# Nanobody replacements against an HPt domain

The target is an HPt (histidine-containing phosphotransfer) domain-containing protein from Rhodobacterales.

Target sequence: MIDWDHIDQLRQELGRNEFLHVVTLFLDEVQEAFDRLKRATDAGQLRSDLHFLKGAALNLGFRDLAAKCRTDEAMLAAGRSDAVDLASIIDCFTRSRSAFLSGLDQRGETLPGAPAPGR

Starting nanobody, numbered sequentially along the chain: EVQLQESGGGLVQAGGSLRLSCAASGRIFLIIYIGWFRQAPGKEREFVAEIDSSEGYPYYADSVKGRFTISRDNAKNTVYLQMNSLKPEDTAVYYCAAQSPVLGDNYYWGQGTQVTVSS

Backbone model:
């Protein structure tokens, strides 16, 4: 689920344009990390990617994603790589991203696809 | 850009204590983890401790667990490393470091502060 109180506070602190820029960058980097996870063949790289995803998810207020990343990172640290459920994490991200984008749109905040004319 | 400024280093007797500070400024919303690395002469830089930027969950290297405590003051955008029971092998330059999605696997780095523990 999404921590909308956290997101609303971040938007107020940054202002609209900087907030949307930061969110776009974070979502792009999170997507790239998931693309790496799908191809991961090394437990060290998998752990590094989960740690990154956990930090980014916390920063964006993606509570459910952060919790899943935390659990799987802990399992990897304990040598239990067989207990890591990548499909569950990817599904959680997909649902969280959709809910986040829909919630932004309902708040009048649409992520930029291209620069607005006149800039 | 994120700027990191360390302070609090110095000379201390074995068994003593020091508290390091790292003040973050600039686009600090980009930070997902912030903490400390250290580098002794002729050795590689090594992880010491870090704290996530959202919930404040701490992480420690095994060599410092139980002796060092990382904490943060969100109002001051400052991270602290309380170093107790210091040993000569803790002698190093201590660097504040911050991880951000915009840098991928890289970090923002401070200039470093010298900690010297005499026997």
């Amino acid at each position: 689920m999404i921590d909308w109180d956290h997101i609303d506070q971040l938007r107020q602190e940054l202002g609209r344009n900087e907030f949307l820029h930061v969110v776009t960058l974070f979502l792009d980097e999170v997507q790239e990390a998931f693309d790496r996870l799908k191809r991961a063949t090394d437990a060290g790289q998998l752990r590094s990617d989960l740690h990154f995803l956990k930090g980014a998810a916390l920063n964006l207020g993606f509570r459910d994603l952060a919790a899943k990343c935390r659990t799987d990172e802990a399992m990897l640290a304990a040598g239990r790589s067989d207990a890591v459920d990548l499909a569950s994490i990817i599904d959680c991200f997909t649902r969280s991203r959709s809910a986040f984008l829909s919630g932004l749109d309902q708040r009048g905040e649409t992520l930029p696809g291209a620069p607005a004319p006149g800039r | 850009e994120v700027q990191l400024q360390e302070s609090g280093g110095g000379l201390v007797q074995a068994g003593g204590s020091l508290r390091l500070s790292c003040a973050a400024s600039g686009r600090i919303f980009l930070i997902i983890y912030i903490g400390w690395f250290r580098q002794a002469p002729g050795k590689e830089r090594e992880f010491v401790a870090e704290i996530d930027s959202s919930e404040g969950y701490p992480y420690y290297a095994d060599s410092v667990k139980g002796r060092f405590t990382i904490s943060r003051d969100n109002a001051k955008n400052t991270v602290y490393l309380q170093m107790n029971s210091l040993k000569p092998e803790d002698t190093a330059v201590y660097y504040c470091a911050a991880q951000s999605p915009v840098l991928g696997d890289n970090y923002y780095w401070g200039q470093g502060t010298q900690v010297t523990v005499s026997s």

All structures and binding effects here are computed, not measured.

## CDR1 and its neighbouring loops

The first variant combines L30W and E55W. Binder L30 rests on target V22, while E55 lies against target L58 and forms a salt bridge with R70. The prediction is that this variant binds much worse. No reliable pose emerges, so crowding by the tryptophans is only a guess.

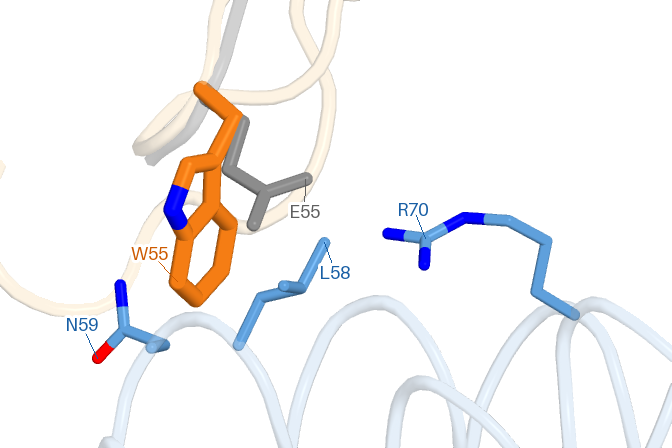
E55W overlaid on the earlier pose near target L58, N59 and R70, with the old side chain gray, the new one orange and target residues blue. These views use one predicted model apiece and draw its polar contacts as dashes; the text counts only contacts that most of the models share.

Again from the start, I31P replaces a residue whose backbone hydrogen-bonds to target N59, and D52S one that grazes target L58. Together they make predicted binding much weaker. The pose is uncertain; proline may distort CDR1, but its effect is not isolated.

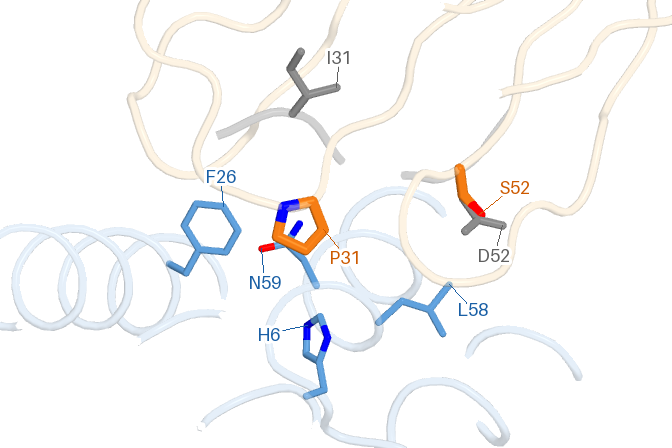
I31P and D52S overlaid on the earlier pose, with target H6, F26, L58 and N59.

Next come F29Y and G104R. Binder F29 sits against target L14, E18 and V22, while G104 in CDR3 has no steady partner. Against the target, the pair makes for a better predicted binder and becomes the running best. Y29 keeps the ring's contacts and adds a hydrogen bond to target E18, and R104 forms salt bridges with target E29 and E32. Either addition could suit these acidic helical surfaces.

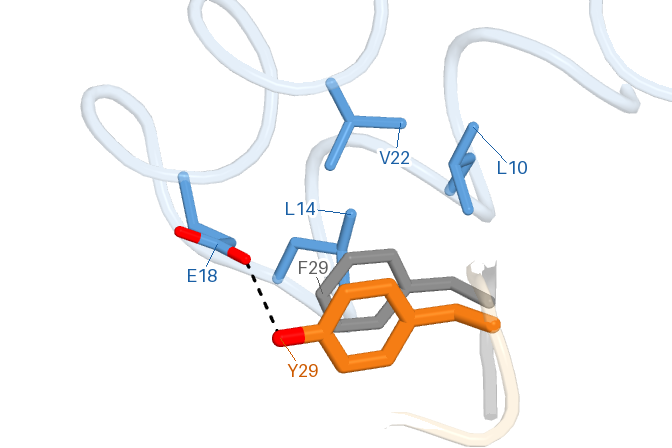
F29Y with target L10, L14, E18 and V22.

## Around target H51, G55 and L58

Y33R and Y59H replace two rings lying on target H51. Y33 also covers target G55 and hydrogen-bonds to the backbone of both residues, while Y59 hydrogen-bonds to target K54. This variant is predicted to bind much worse. It has no dependable pose, and the loss of either ring could be responsible.

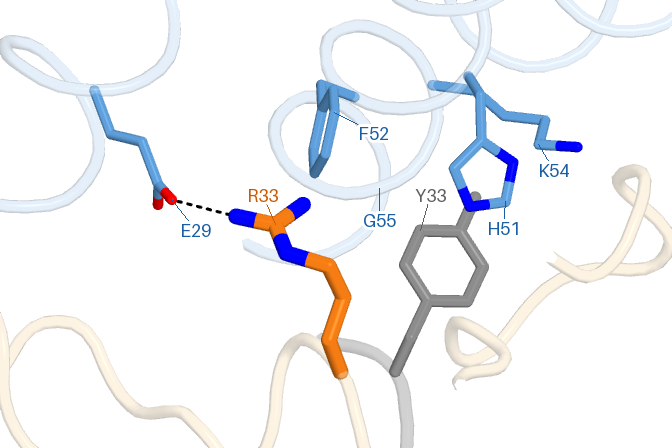
Y33R with target E29, H51, F52, K54 and G55.

In CDR2, S53R and S54H replace a serine hydrogen-bonded to target N59 and another touching target L58. These replacements weaken modelled binding. H54 reaches target H6 and L58, but R53 finds no steady partner, and binder I32 and P101 lose target F26. The bulkier loop may shift how the nanobody sits.

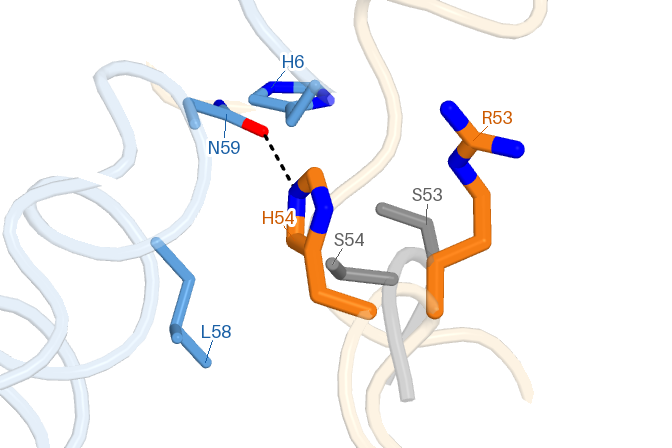
S54H and S53R with target H6, L58 and N59.

I32M and S54V change binder I32, which contacts target F26, F52, G55 and N59, along with that same serine on target L58. The result is a much better predicted binder, and both are carried forward. M32 trades target N59 for A56, while V54 touches target H6, L58 and N59. Flexible methionine may fit the hydrophobic patch more closely, and valine adds nonpolar surface, though their contributions cannot be separated.

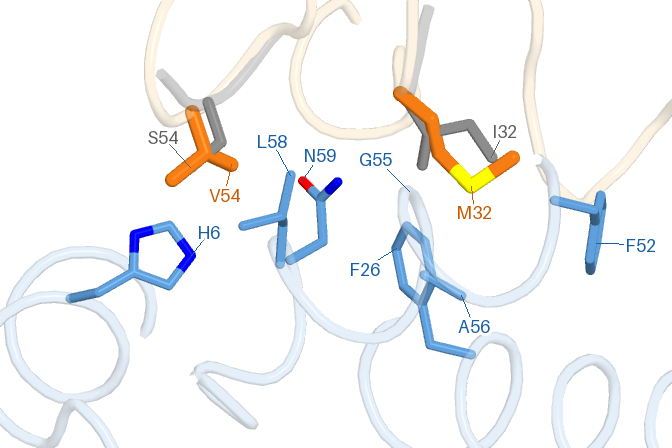
I32M and S54V with target H6, F26, F52, G55, A56, L58 and N59.

The next variant pairs D52E with R104K. Binder D52 leans on target L58; R104 touches target F52 and pairs with E29, close to the like-charged R36. It is expected to bind about the same, so the running best stands. E52 gains a salt bridge to target R70 while K104 loses steady contact, and the two effects may cancel.

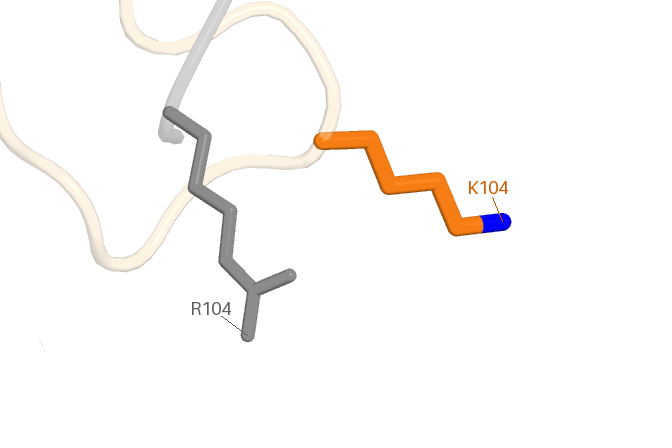
R104K, with the old binder overlaid on the new pose and no target residue close enough to draw.

Y33Q and E50H alter the tyrosine lying across target H51, K54 and G55 and the glutamate hydrogen-bonded to H51. They make computed binding much worse. With no trustworthy pose, I can only suspect that losing the ring and its backbone hydrogen bonds matters.

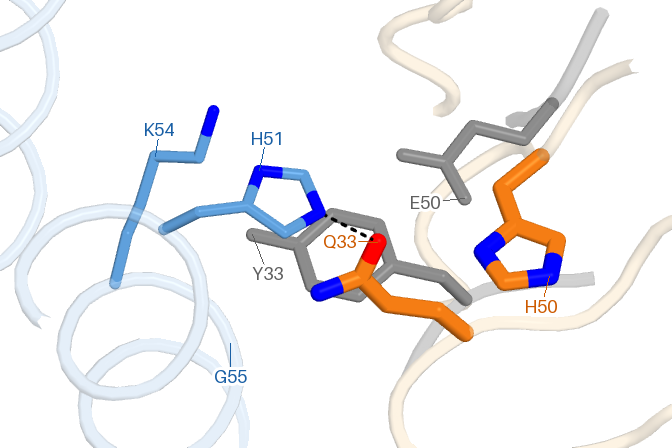
Y33Q and E50H with target H51, K54 and G55.

M32Q and Y59Q replace the methionine among target F26, F52, G55 and A56 and the tyrosine bonded to target K54. The two glutamines make for a much worse predicted binder. Q32 hydrogen-bonds to target E29 but keeps only G55 of its old partners, and Q59 merely brushes the target. A polar amide probably substitutes poorly for methionine beside aromatic rings, although Y59Q may share the blame.

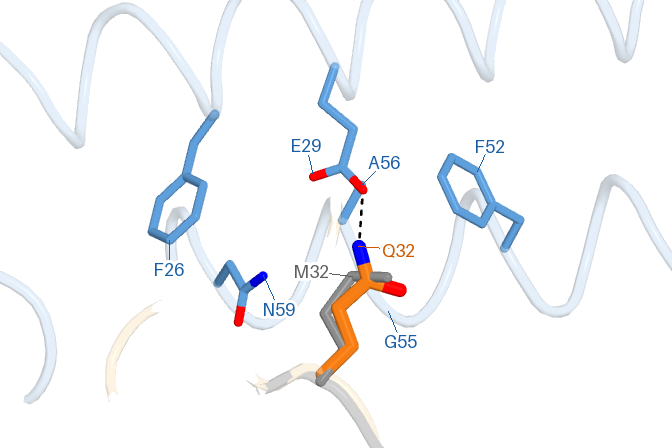
M32Q with target F26, E29, F52, G55, A56 and N59.

S53H and V54L enlarge a serine now just grazing target N59 and the valine on target H6, L58 and N59. This variant binds about the same in the model and is not kept. H53 has no steady contact and L54 retains valine's partners, suggesting that either aliphatic side chain serves.

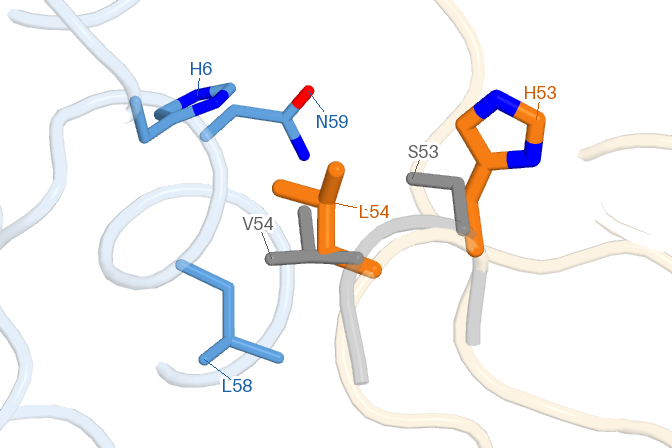
V54L and S53H with target H6, L58 and N59.

## CDR3, CDR1 and the helical face

Y29F removes the hydroxyl bonded to target E18, and P101Y replaces a proline nestled against target L25, F26 and E29. Together they sharply weaken predicted binding. Binder F29 keeps only target L14, Y101 keeps only target F26, and M32 loses F26. Since phenylalanine sits well at position 29 in the starting design, I suspect the large ring at 101 disturbs the fit.

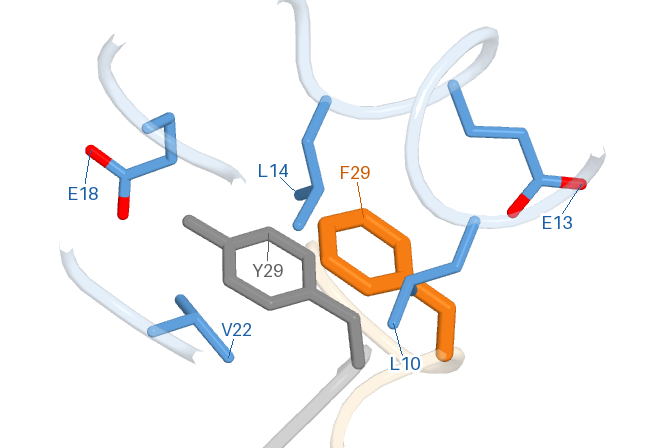
Y29F with target L10, E13, L14, E18 and V22.

E50L and Q99E move an acid: binder E50 hydrogen-bonds to target H51, whereas Q99 only skims H51 and F52. The exchange makes for an essentially unchanged predicted binder and is set aside. L50 hardly reaches target H51, but E99 takes up a hydrogen bond to it, perhaps compensating.

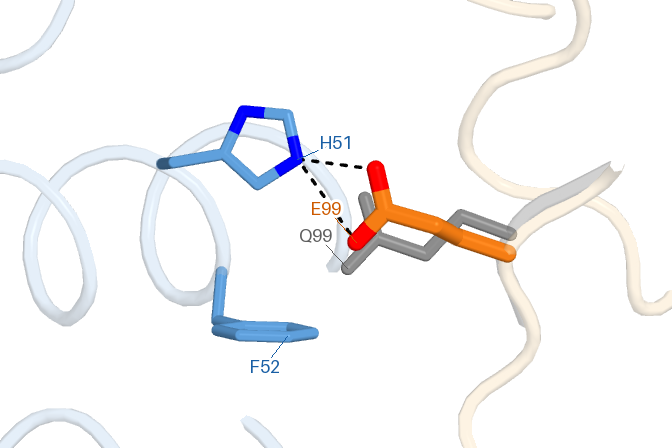
Q99E with target H51 and F52.

R27N and S53T change an arginine salt-bridged to target E18 and the serine at the edge of target N59. Here the prediction is similar binding, and the running best stays. N27 has no steady contact, T53 remains marginal, and Y29 shifts from target E18 and V22 toward L10 and E13. The salt bridge seems dispensable, or the new contacts offset its loss.

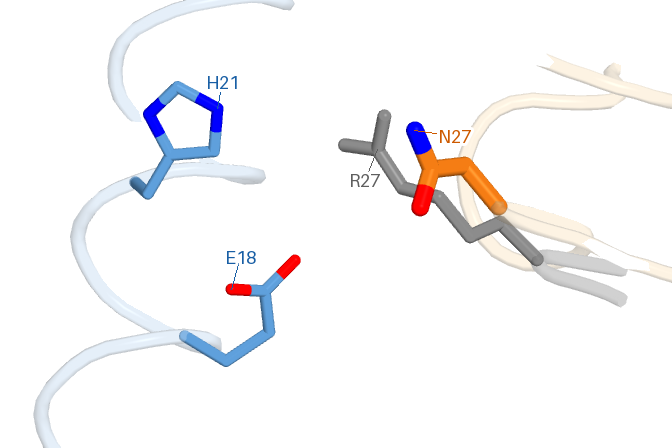
R27N with target E18 and H21.

In CDR3, S100T and V102E replace residues in slight contact with target F52 and L25, respectively. They improve predicted binding and join the running best. T100 still only grazes target F52, while E102 and binder L30 now both rest on target L25. Glutamate gains no salt bridge, so any benefit from it may come through its longer carbon stem.

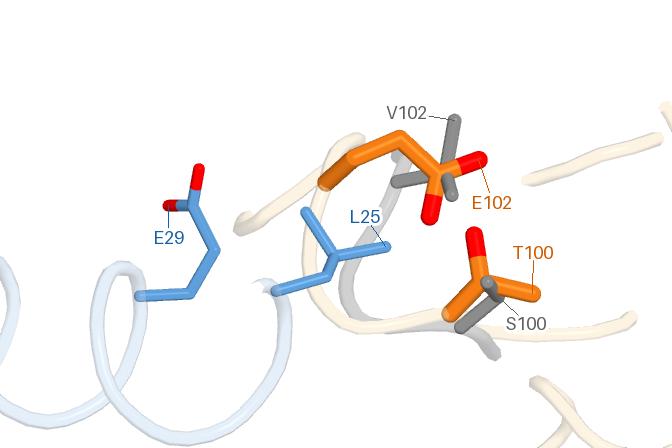
V102E and S100T with target L25 and E29.

## The rim and centre of the interface

P58L changes a binder proline without steady target contact, and D105G an aspartate that brushes target Q45 and S48. They make for much the same predicted binder and are not retained. The new leucine finds no partner and G105 scarcely meets target F52, consistent with both positions being peripheral.

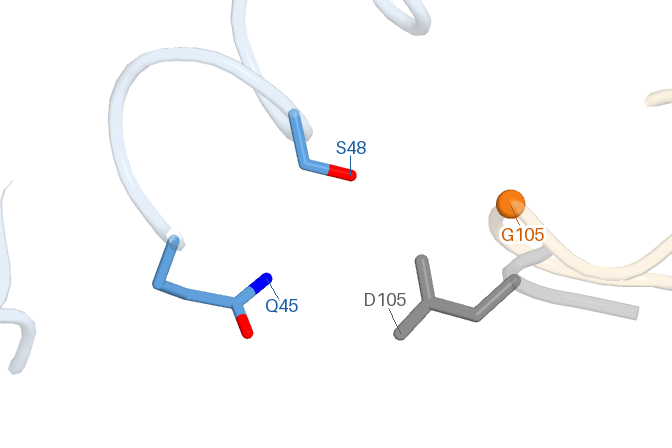
D105G with target Q45 and S48.

I31T and Y33I replace an isoleucine lightly touching target N59 and the tyrosine bonded to the backbone of target H51 and G55. This variant is expected to bind much worse. T31 stays marginal, I33 touches only target H51, and binder Y59 loses its bond to target K54. Isoleucine lacks tyrosine's reach and hydroxyl, a likely reason that agrees with the other variants at 33.

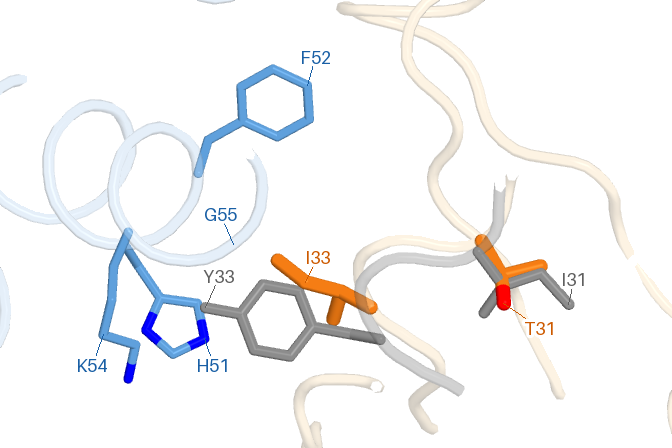
Y33I and I31T with target H51, F52, K54 and G55.

D52E returns with Y107H; binder D52 lies on target L58, and Y107 has no steady contact. The pair leaves computed binding about where it was and is not adopted. E52 again reaches target R70, H107 remains unengaged, and binder L30 loses target L25, possibly offsetting the bridge.

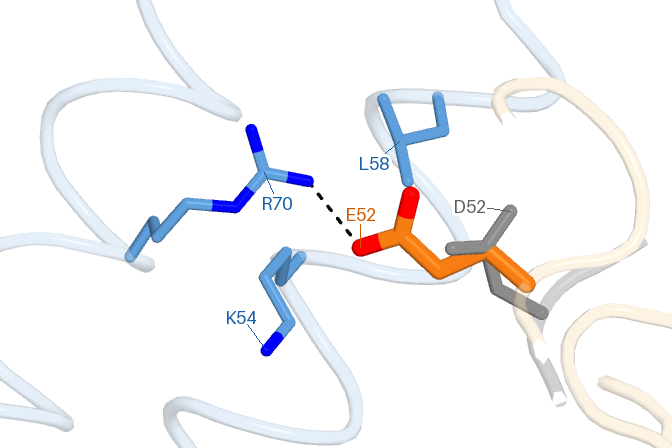
D52E with target K54, L58 and R70.

D52E is then combined with D105G, replacing the aspartate on target L58 and the one near target Q45 and S48. Against the target, this makes for a roughly unchanged predicted binder. E52 bridges to target R70, G105 grazes target F52, and R104 settles against target E29. These contacts do not explain the lack of gain, though exposed salt bridges often contribute little.

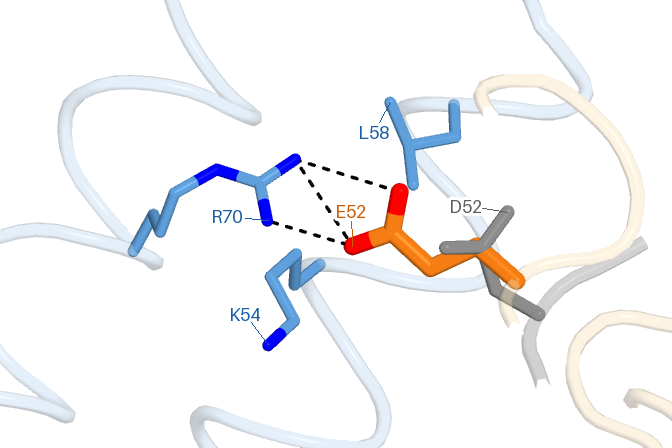
D52E beside target K54, L58 and R70.

## What the target favors

The best design overall carries F29Y, I32M, S54V, S100T, V102E and G104R. It is predicted to bind much better than the start, with a confidently modelled interface.

Final sequence: EVQLQESGGGLVQAGGSLRLSCAASGRIYLIMYIGWFRQAPGKEREFVAEIDSVEGYPYYADSVKGRFTISRDNAKNTVYLQMNSLKPEDTAVYYCAAQTPELRDNYYWGQGTQVTVSS

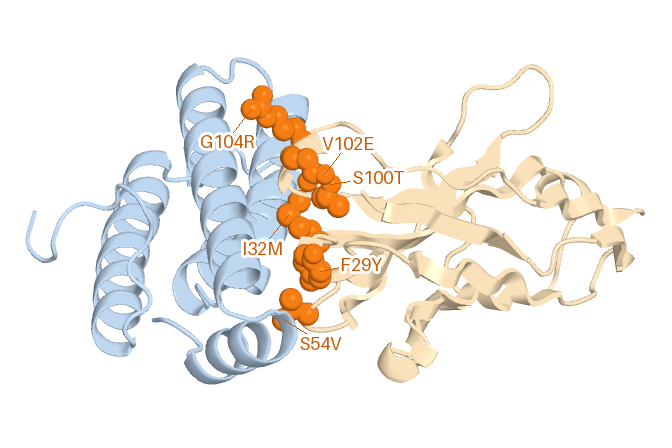
The whole final complex, with the target pale blue, the binder pale orange and side chains that differ from the start as orange spheres.

Because replacements come in pairs, preferences at single positions are inferences. At the centre, the predictions favor tyrosine at binder 33, bonded to the backbone of target H51 and G55, and methionine at 32, against target F26 and F52. They also favor valine or leucine at 54, beside target H6 and L58, and compact proline at 101.

Around that core, they favor binder Y29 toward target E18, L30 and E102 on target L25, R104 toward target E29, Y59 toward target K54, and an acid at 50 or 99 for target H51. Adding a salt bridge from binder 52 brings no evident predicted gain. The predictions argue against replacing Y33, making 32 polar, or putting proline at 31, a large ring at 101, tryptophans at 30 and 55, or arginine and histidine together at 53 and 54.